The target is a DUF4019 domain-containing protein from Gammaproteobacteria, and the binder is a 90-residue minibinder.

Target sequence: MQKLFAIVAAAALFGGCDFQSVDIDQPVAVADKFYGALKNGDGKTALAQFSPAFKAKETEWPRLLENMQRTYGPVTSVTLQNSSLASNGEDPCYLLTYAVQRRSLASTETLFLCARANVPPWLISGHSLTRADNHQSIAGGMLPSEIGVHVP

Starting binder sequence: MSRELTKEDVLELFEDIIEALEDKVNNNASSFNLAVLFDFRISKDRIKKAFEEGDEEKAVEEVLKVIEDHKDSDDEVAEFLKELLKKINK

The two are predicted to dock like this:
């Protein structure tokens, strides 16, 4: 009797997976393109991964990214540490947390990626960075939590 | 002689503008104010490193970059750039 319940539970797991139509692989691929562009010093491709709304609001973000690269070097490694599914009202979003190494700076960065009406392309709607050496933080766009406003 | 860019004069100006921008962020923590503050902090790090390495030419180059990057700013940033230009053009 108990063996039959285990089989039914396995079948339910297959059915449960179909309710998650949002595929994390797409937002992760966008993040990989973003950080890959930063590894290659391709600021144009990196900025192309941001939503139009982010780019319209965060007019200083291109300079910030350029200044980071000039000062601390290019991205050399990136490790996904956490992911969580979030909702921005009607749009599905993912909050991805990365350990990011630049040549001379380690940071924890988050990307908030959303797709309009759950249809590609996925775009970066929020970006945060916290420096590992001094814990100073910066955030732009739309983020589900405000951990990183440091004014020392 | 007075045309030389001194480490103390430049870094004091950067400390002053960073302090003013920190106050601005404390009163209004908009993403724009944070980005400007962070940019000046990063630029100060780069200029300080150039001075510590004894590379005054690089320090001047980085100061000129800050002026160009923020040339359309207003308020306290614009006043900071005017003071910074005086230190370069003496």
């Amino acid at each position: 009797m108990q063996k039959l319940f285990a089989i039914v539970a396995a079948a339910a797991l297959f059915g449960g997976c179909d309710f998650q139509s949002v595929d994390i692989d797409q937002p992760v691929a966008v993040a990989d393109k973003f950080y890959g562009a930063l590894k290659n010093g391709d600021g144009k491709t990196a900025l192309a991964q941001f939503s139009p709304a982010f780019k319209a609001k965060e007019t200083e973000w291109p300079r910030l990214l350029e200044n980071m690269q000039r000062t601390y070097g290019p991205v050399t490694s990136v490790t996904l540490q956490n992911s969580s599914l979030a909702s921005n009202g009607e749009d599905p979003c993912y909050l991805l947390t990365y350990a990011v190494q630049r040549r001379s700076l380690a940071s924890t960065e988050t990307l908030f990626l959303c797709a309009r009406a759950n249809v590609p392309p996925w775009l970066i709607s929020g970006h945060s960075l916290t420096r590992a050496d001094n814990h100073q933080s910066i955030a732009g766009g739309m983020l589900p939590s405000e951990i990183g406003v440091h004014v020392p | 002689m007075s045309r030389e860019l001194t480490k103390e004069d430049v870094l004091e100006l950067f400390e002053d503008i960073i302090e003013a921008l920190e106050d601005k962020v404390n009163n209004n923590a908009s993403s724009f104010n944070l980005a400007v503050l962070f940019d000046f902090r990063i630029s100060k790090d780069r200029i300080k490193k150039a001075f510590e390495e004894g590379d005054e030419e690089k320090a001047v180059e980085e100061v000129l970059k800050v002026i160009e990057d923020h040339k359309d700013s207003d308020d306290e940033v614009a006043e900071f750039l005017k003071e910074l230009l005086k230190k370069i053009n003496k």

The structures described here were predicted, and the binding outcomes were computed by scoring those modelled interfaces; nothing was measured.

The first round combined two mutations on the binder's second helix, Leu34Arg + Asp45Glu. Leu34 packed against target residues Ile138 and Val149, while Asp45 hydrogen-bonded to target Tyr72 and formed a salt bridge with target Arg131. Together, the mutations were predicted to boost affinity for the target, and the double mutant became the working design. In its model, Arg34 made only slight contact with Ile138 and Ala139. Glu45 kept both polar interactions and also packed against Tyr72. The longer acid may have covered the tyrosine better without giving up its charge pairing, but the two mutations were not separated, so neither can be credited alone.

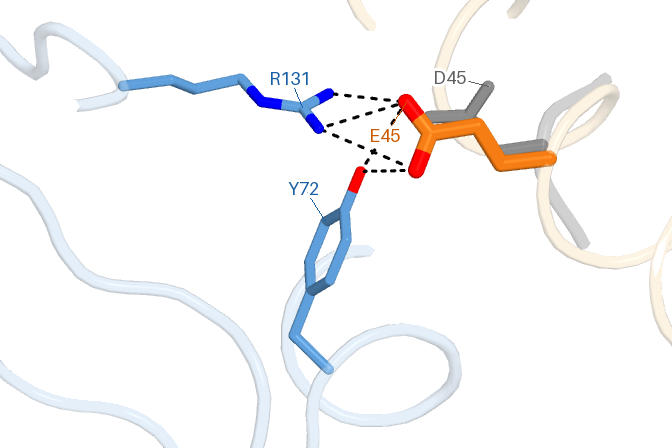
Asp45Glu on the binder, with the old side chain in gray, the new one in orange, and target residues Tyr72 and Arg131 in blue. Dashes in these pictures mark polar contacts in a single prediction; some don't hold up in repeat predictions, and the text doesn't count them.

The next round tested Phe38His + Asp39Met, a neighboring pair on helix 2. In the working design, Phe38 lay against target Leu64, Arg131, Gln136, Ser137 and Ile138, a surface shared by a target helix and strands. Asp39 packed against target Arg63 and Asn67 and hydrogen-bonded to Asn67 through both its backbone and its side chain. For the double variant, predicted affinity relative to the working design fell steeply, and the mutations were dropped. The prediction gave no reliable placement of the variant on the target, so there were no new contacts to interpret. A plausible reason is the joint loss of a large aromatic side chain and a polar, charged one, though the round could not apportion the damage.

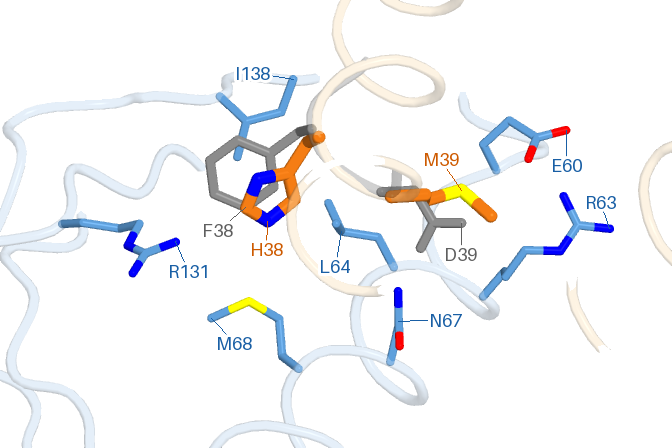
Phe38His and Asp39Met, with the variant laid onto the earlier design's pose, near target residues Glu60, Arg63, Leu64, Asn67, Met68, Arg131 and Ile138.

Ala35Thr + Lys65Ile followed, one mutation on helix 2 and one on helix 3. Ala35 made only marginal contact with target Glu60 and Ile138. Lys65 packed along target Arg70, a residue of the same charge. The pair was predicted to be an upgrade to binding and was carried forward. Thr35 now packed against Glu60, Trp61 and Leu64, whereas Ile65 had only light contact with Arg70. The slightly larger threonine probably filled space that alanine had left open, and removing a positive charge near Arg70 may also have helped; the round did not show which mattered more.

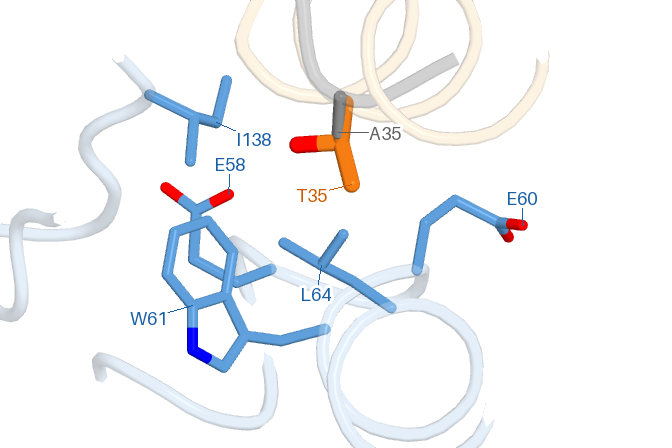
Ala35Thr on the binder, with target residues Glu58, Glu60, Trp61, Leu64 and Ile138.

Ile42Val was then tried alone. Ile42, on helix 2, packed against Asn67, Met68, Thr71 and Tyr72, all on one helix of the target. The mutation was predicted to spare affinity for the target, leaving the variant level with the working design, which was kept unchanged. Val42 touched the same four residues. Valine is only slightly smaller than isoleucine and equally nonpolar, which probably explains why so little changed.

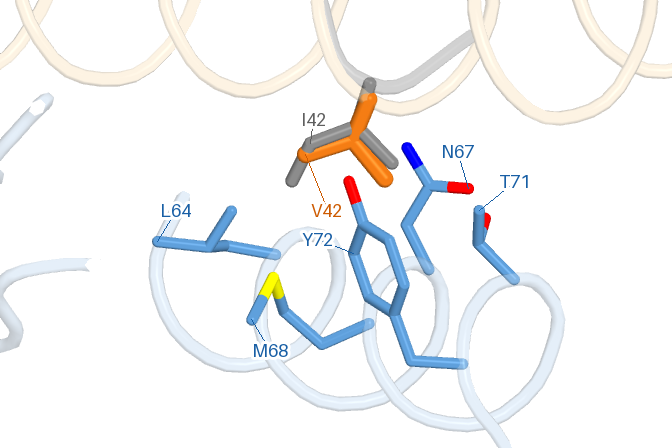
Ile42Val on the binder, with target residues Leu64, Asn67, Met68, Thr71 and Tyr72.

Thr35Met returned to a position already altered. Thr35 packed against target Glu60, Trp61 and Leu64. For this variant, predicted affinity relative to the working design fell a long way, and Thr35 was retained. Met35 still packed against Trp61 and Leu64 and gained Ile138, but it lost Glu60. Elsewhere, binder Phe32 lost its packing on Glu60, and Asp39 lost its packing on Arg63 and Asn67, while Phe38 gained Met68 and Arg41 gained Gln136. Because this mutation was made alone, the drop belongs to it. The likely reason is size: the longer side chain seems to have cost more among its neighbors than it gained.

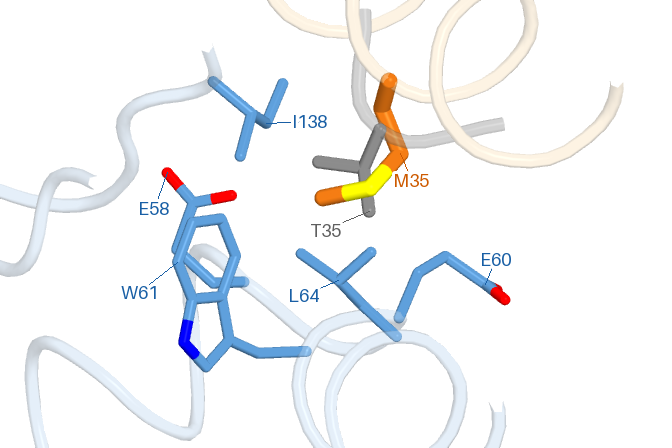
Thr35Met on the binder, with target residues Glu58, Glu60, Trp61, Leu64 and Ile138.

Phe38Met + His70Glu paired a helix 2 position with one on helix 3. Phe38 packed against Leu64, Arg131, Gln136, Ser137 and Ile138 of the target, and His70 against target Arg63. The combination was predicted to be a clear downgrade to binding, and it was not adopted. Met38 kept only Leu64 and Gln136. Glu70 formed a salt bridge with Arg63 but also sat near Glu60, which carries the same negative charge. The lost aromatic contacts are a plausible cause, although the mixed electrostatics at position 70 could have contributed.

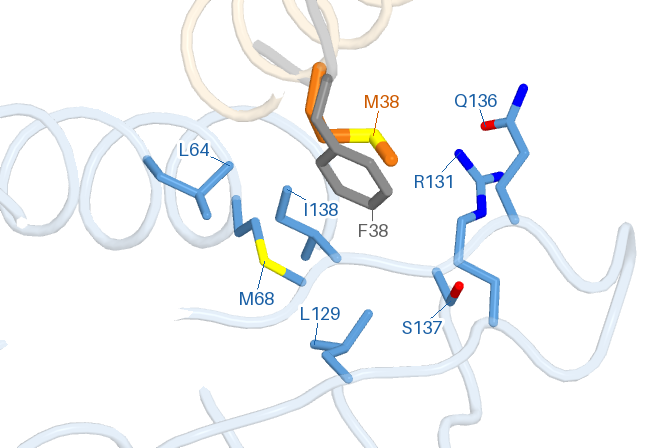
Phe38Met on the binder, with target residues Leu64, Met68, Leu129, Arg131, Gln136, Ser137 and Ile138.

Glu45Lys + Asp69Glu changed the charge at one position and the length of an acid at another. Glu45, on helix 2, hydrogen-bonded to target Tyr72 and formed a salt bridge with target Arg131. Asp69, on helix 3, packed against target Arg63 and hydrogen-bonded to it through its own backbone. The pair was predicted to compromise affinity for the target severely, and the working design stood. No dependable pose emerged, so the new side chains could not be assigned contacts. Placing a lysine where an acid had faced Arg131 would be expected to replace attraction with repulsion, but the contribution of Asp69Glu remained unknown.

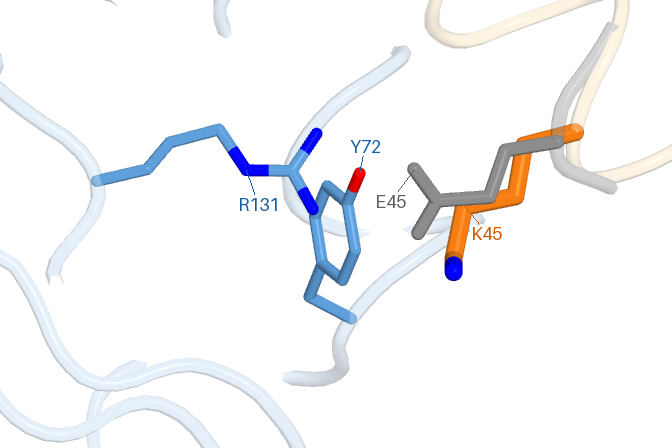
Glu45Lys on the binder, with target residues Tyr72 and Arg131.

In the round with Ser31Lys + Asp69Asn, the first mutation fell near the start of helix 2 and the second on helix 3. Ser31 hydrogen-bonded to target Glu58; Asp69 had the same packing and backbone hydrogen bond to Arg63 as before. For this variant, predicted affinity relative to the working design dropped heavily, and neither mutation was kept. Lys31 no longer engaged Glu58, and its side chain instead hydrogen-bonded to the backbone of target Gly141. Asn69 preserved both contacts with Arg63, but binder Asp39 lost its packing on that arginine. Asparagine lacks aspartate's negative charge, which may have weakened the pairing with Arg63, yet the contacts alone do not account for so large a fall.

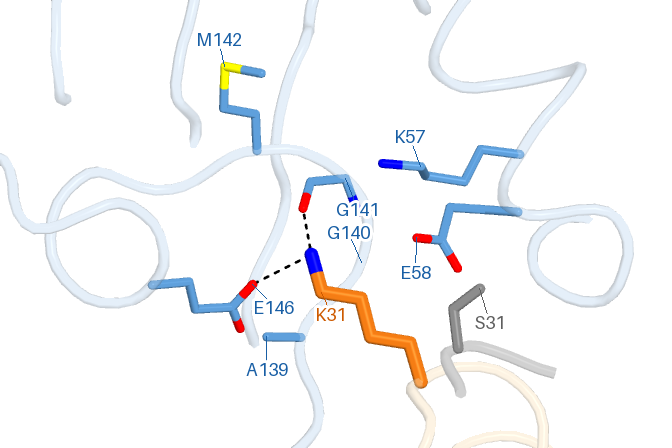
Ser31Lys on the binder, with target residues Lys57, Glu58, Ala139, Gly140, Gly141, Met142 and Glu146.

Glu62Leu + Asp69Ala removed two acids from helix 3. Glu62 grazed target Arg70, and Asp69 both packed against Arg63 and hydrogen-bonded to it through its backbone. The double mutation was predicted to be a downgrade to binding, plain rather than drastic, and was rejected. Leu62 had no lasting contact with the target, and Ala69 packed against Arg63 without the hydrogen bond. Binder Asp39 also lost its packing on Arg63, and Arg46 lost its hydrogen bonds to Asn67 and Thr71. Losing two negative charges close to target arginines is the simplest explanation, with the share of each mutation unresolved.

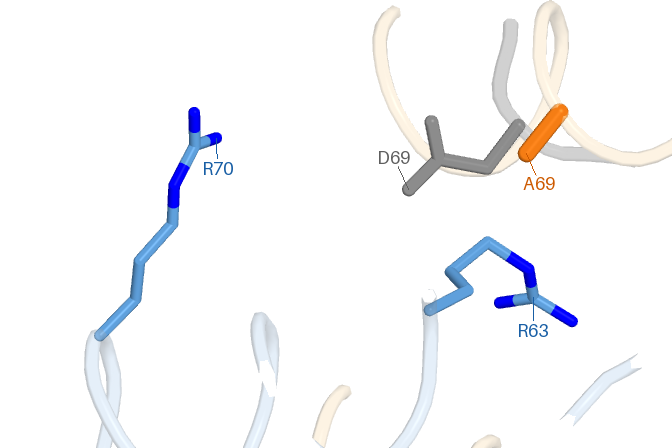
Asp69Ala on the binder, with target residues Arg63 and Arg70.

Phe32Arg + Glu45Phe altered two helix 2 positions. Phe32 packed against target Glu60, while Glu45 held its hydrogen bond to Tyr72 and its salt bridge with Arg131. Together they were predicted to compromise affinity for the target badly, and the working design was unchanged. Arg32 made only faint contact with Thr59 and Glu60. Phe45 packed against Thr71 and Tyr72 but could not replace the lost polar interactions. An uncharged ring in place of the acid facing Arg131 is a reasonable suspect, though Phe32Arg may share the blame.

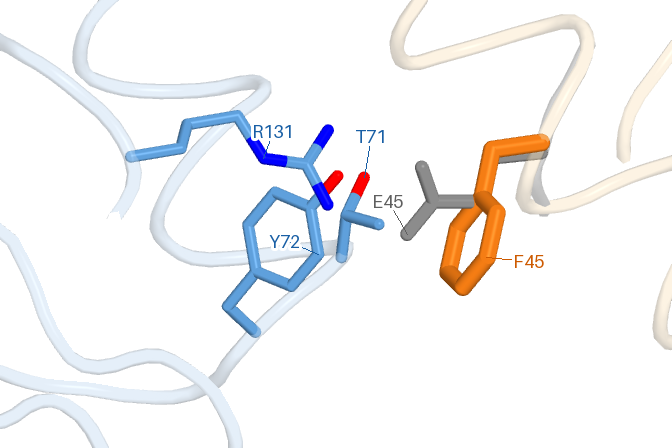
Glu45Phe on the binder, with target residues Thr71, Tyr72 and Arg131.

Arg46Gly was made alone. Arg46, on helix 2, hydrogen-bonded to target Asn67 and Thr71 and packed against Arg70 and Thr71, which placed it close to the like charge of Arg70. For the glycine variant, predicted affinity relative to the working design rose, and the mutation was carried forward. Gly46 retained only a slight touch on Thr71. Ile65 now packed against Arg70, and Glu45 came near Asp133, another acid. Relief of the repulsion between the two arginines probably outweighed the lost hydrogen bonds.

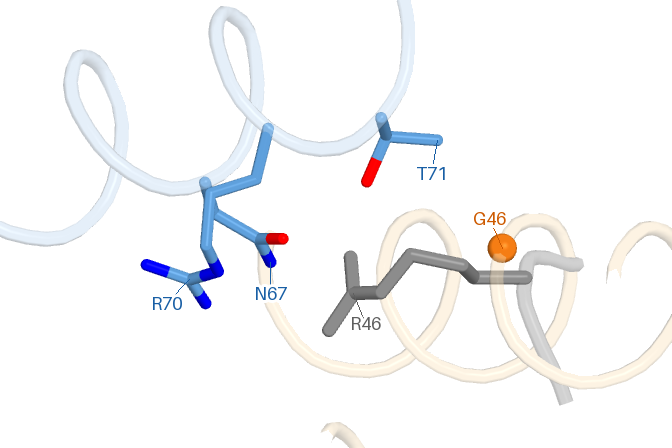
Arg46Gly on the binder, with target residues Asn67, Arg70 and Thr71.

Glu19Lys + Ala29Pro lay away from the interface, on helix 1 and in a loop respectively. Neither original residue had a steady contact with the target. The pair was predicted to be neutral for binding, and the working design was retained. Lys19 and Pro29 likewise made no steady contact, which fits the absence of any clear effect.

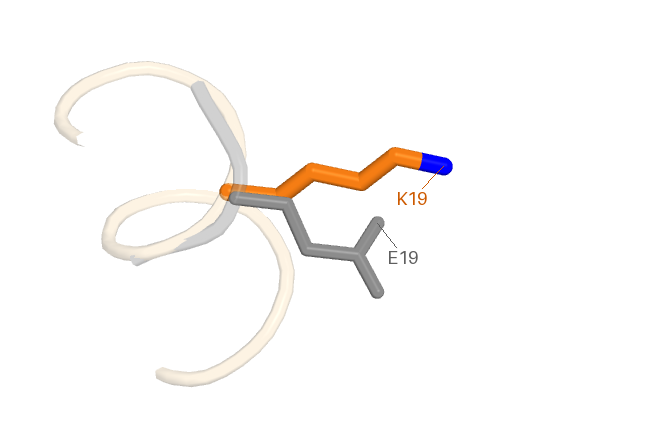
Glu19Lys on the binder, with no target residue close enough to be drawn.

Lys49Arg tested a conservative change toward the end of helix 2, where Lys49 only brushed target Ser104. The mutation was predicted to spare affinity for the target, and it was not carried forward. Arg49 did gain hydrogen bonds from its side chain, one to the backbone of Thr71 and one to Ser104. These added contacts brought no predicted advantage, and the model does not show why.

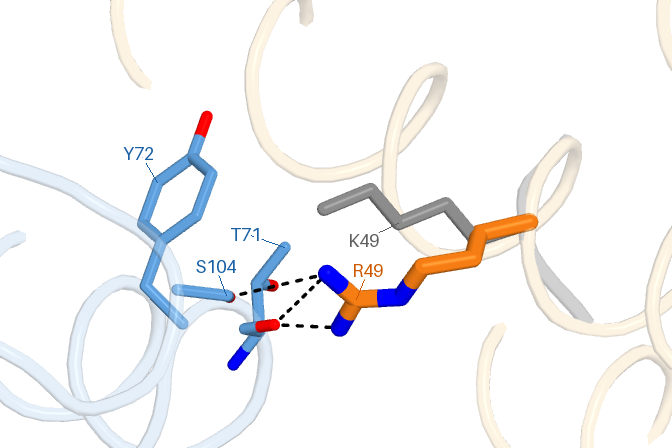
Lys49Arg on the binder, with target residues Thr71, Tyr72 and Ser104.

Phe32Tyr + Ile42Val joined a new mutation to one seen before. Phe32 packed against Glu60, and Ile42 against Asn67, Met68, Thr71 and Tyr72. For the double variant, predicted affinity relative to the working design stayed level, and the design was left as it was. Tyr32 still packed against Glu60, and Val42 kept all four of its partners. Both substitutions preserved the general character of the side chain, aromatic in one case and branched and nonpolar in the other.

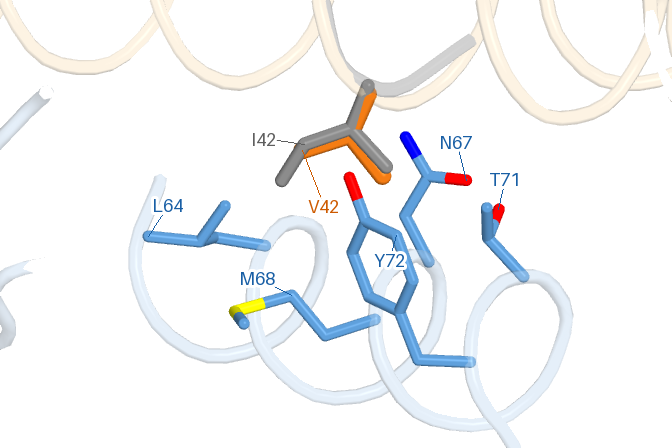
Ile42Val on the binder, from the round that also carried Phe32Tyr, with target residues Leu64, Asn67, Met68, Thr71 and Tyr72.

Ile42Val was next repeated alone, this time in the background containing Gly46. Ile42 again packed against Asn67, Met68, Thr71 and Tyr72. It was predicted to be a neutral mutation for binding, and isoleucine stayed. Val42 reached the same four residues, so the small loss of bulk appeared tolerable in this background too.

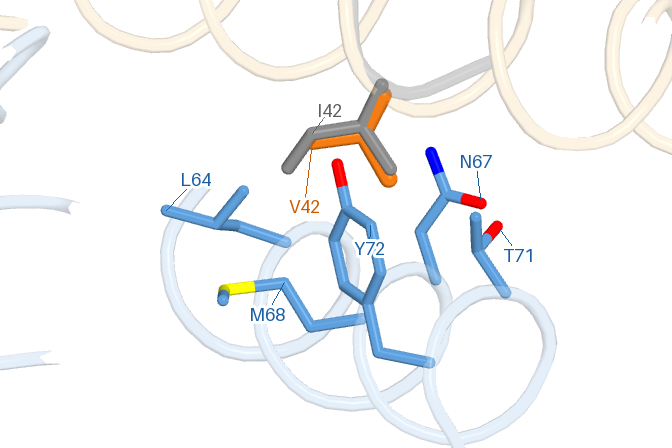
Ile42Val alone in the Gly46 background, with target residues Leu64, Asn67, Met68, Thr71 and Tyr72.

Phe32Tyr was likewise examined by itself. Phe32 packed against target Glu60. The mutation was predicted to spare affinity for the target, and phenylalanine was kept. Tyr32 packed against the same glutamate; the aromatic ring was retained, and the added hydroxyl brought no new target contact.

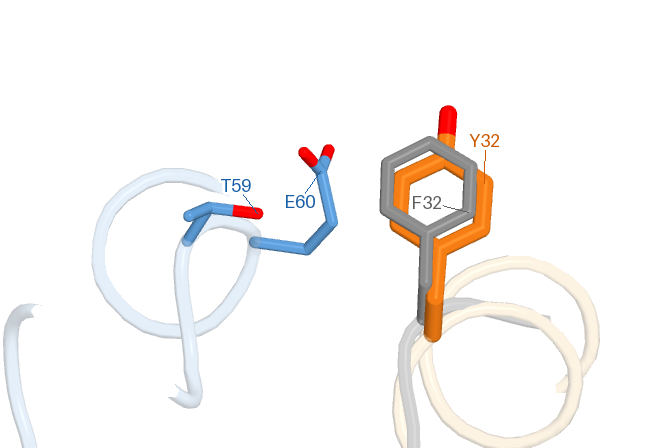
Phe32Tyr on the binder, with target residues Thr59 and Glu60.

Glu8Asp + Lys49Arg combined a helix 1 position without steady target contact with the lysine that skimmed Ser104. For this variant, predicted affinity relative to the working design was again level, and neither mutation was adopted. Asp8 remained free of the target. The side chain of Arg49 hydrogen-bonded to the backbone of Thr71, and binder Glu62 gained packing on Arg70. As with Lys49Arg alone, the extra contacts did not translate into a predicted gain.

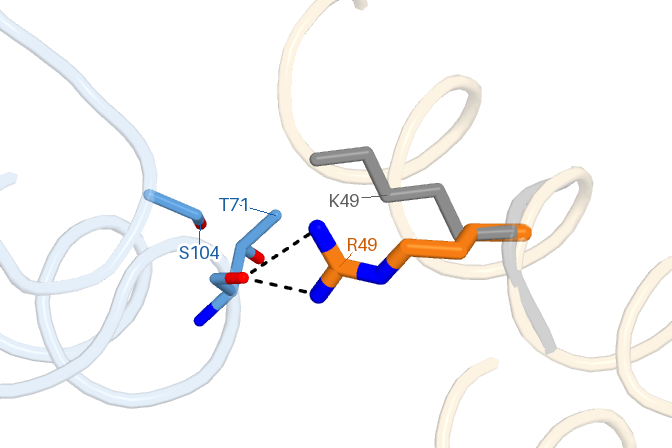
Lys49Arg on the binder, from the round that also carried Glu8Asp, with target residues Thr71 and Ser104.

Lys90Asn changed the binder's last residue, which lay in a loop and had no steady contact with the target. It was predicted to be neutral for binding and was not taken up. Asn90 also stayed clear of the target, so little effect would be expected.

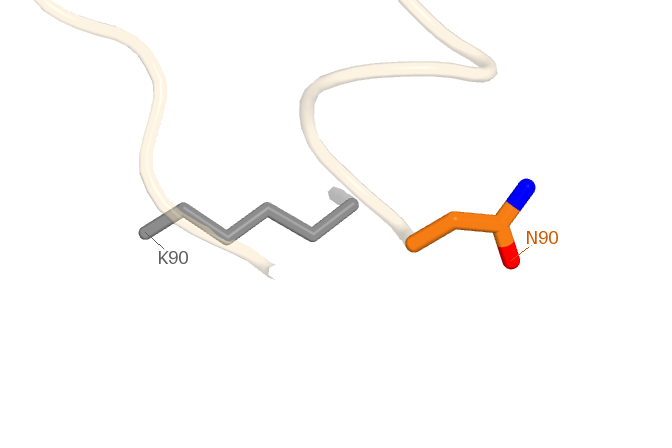
Lys90Asn on the binder, with no target residue close enough to be drawn.

The best design was therefore the one reached with Arg46Gly, carrying Leu34Arg, Ala35Thr, Asp45Glu, Arg46Gly and Lys65Ile. Its predicted binding was far better than that of the starting design.

Final binder sequence: MSRELTKEDVLELFEDIIEALEDKVNNNASSFNRTVLFDFRISKEGIKKAFEEGDEEKAVEEVLIVIEDHKDSDDEVAEFLKELLKKINK

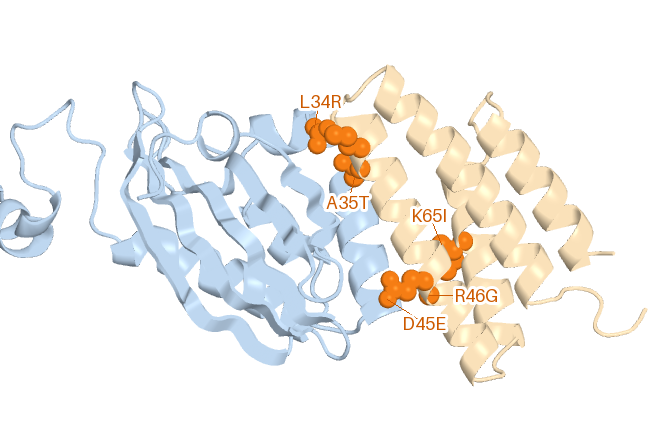
The whole final complex, with the target in pale blue, the binder in pale orange, and the side chains that differ from the start shown as orange spheres.

Taken together, the predictions favor a binder whose second helix carries most of the interface and whose third helix supplies charge. Position 38 favors phenylalanine, set against Leu64, Arg131 and the strand residues from Gln136 to Ile138; histidine and methionine both appeared in losing pairs. Position 35 favors a small side chain such as threonine, and methionine there was costly on its own. Position 42 accepts isoleucine or valine, and position 32 phenylalanine or tyrosine.

The target's arginines call for acids. Position 45 suits glutamate, near Arg131 and Tyr72, and both lysine and phenylalanine there coincided with large losses. Aspartate at position 69 faces Arg63, and glutamate, asparagine and alanine all fared poorly there, though never tested alone. Asp39, Ser31 and Glu62 also seem worth keeping, on similarly shared evidence. Near Arg70, positive charge is best avoided: Arg46Gly helped by itself, and Lys65Ile helped alongside Ala35Thr. Added hydrogen bonds at position 49 brought no predicted gain, and changes at positions 8, 19, 29 and 90, away from the target, made no clear difference.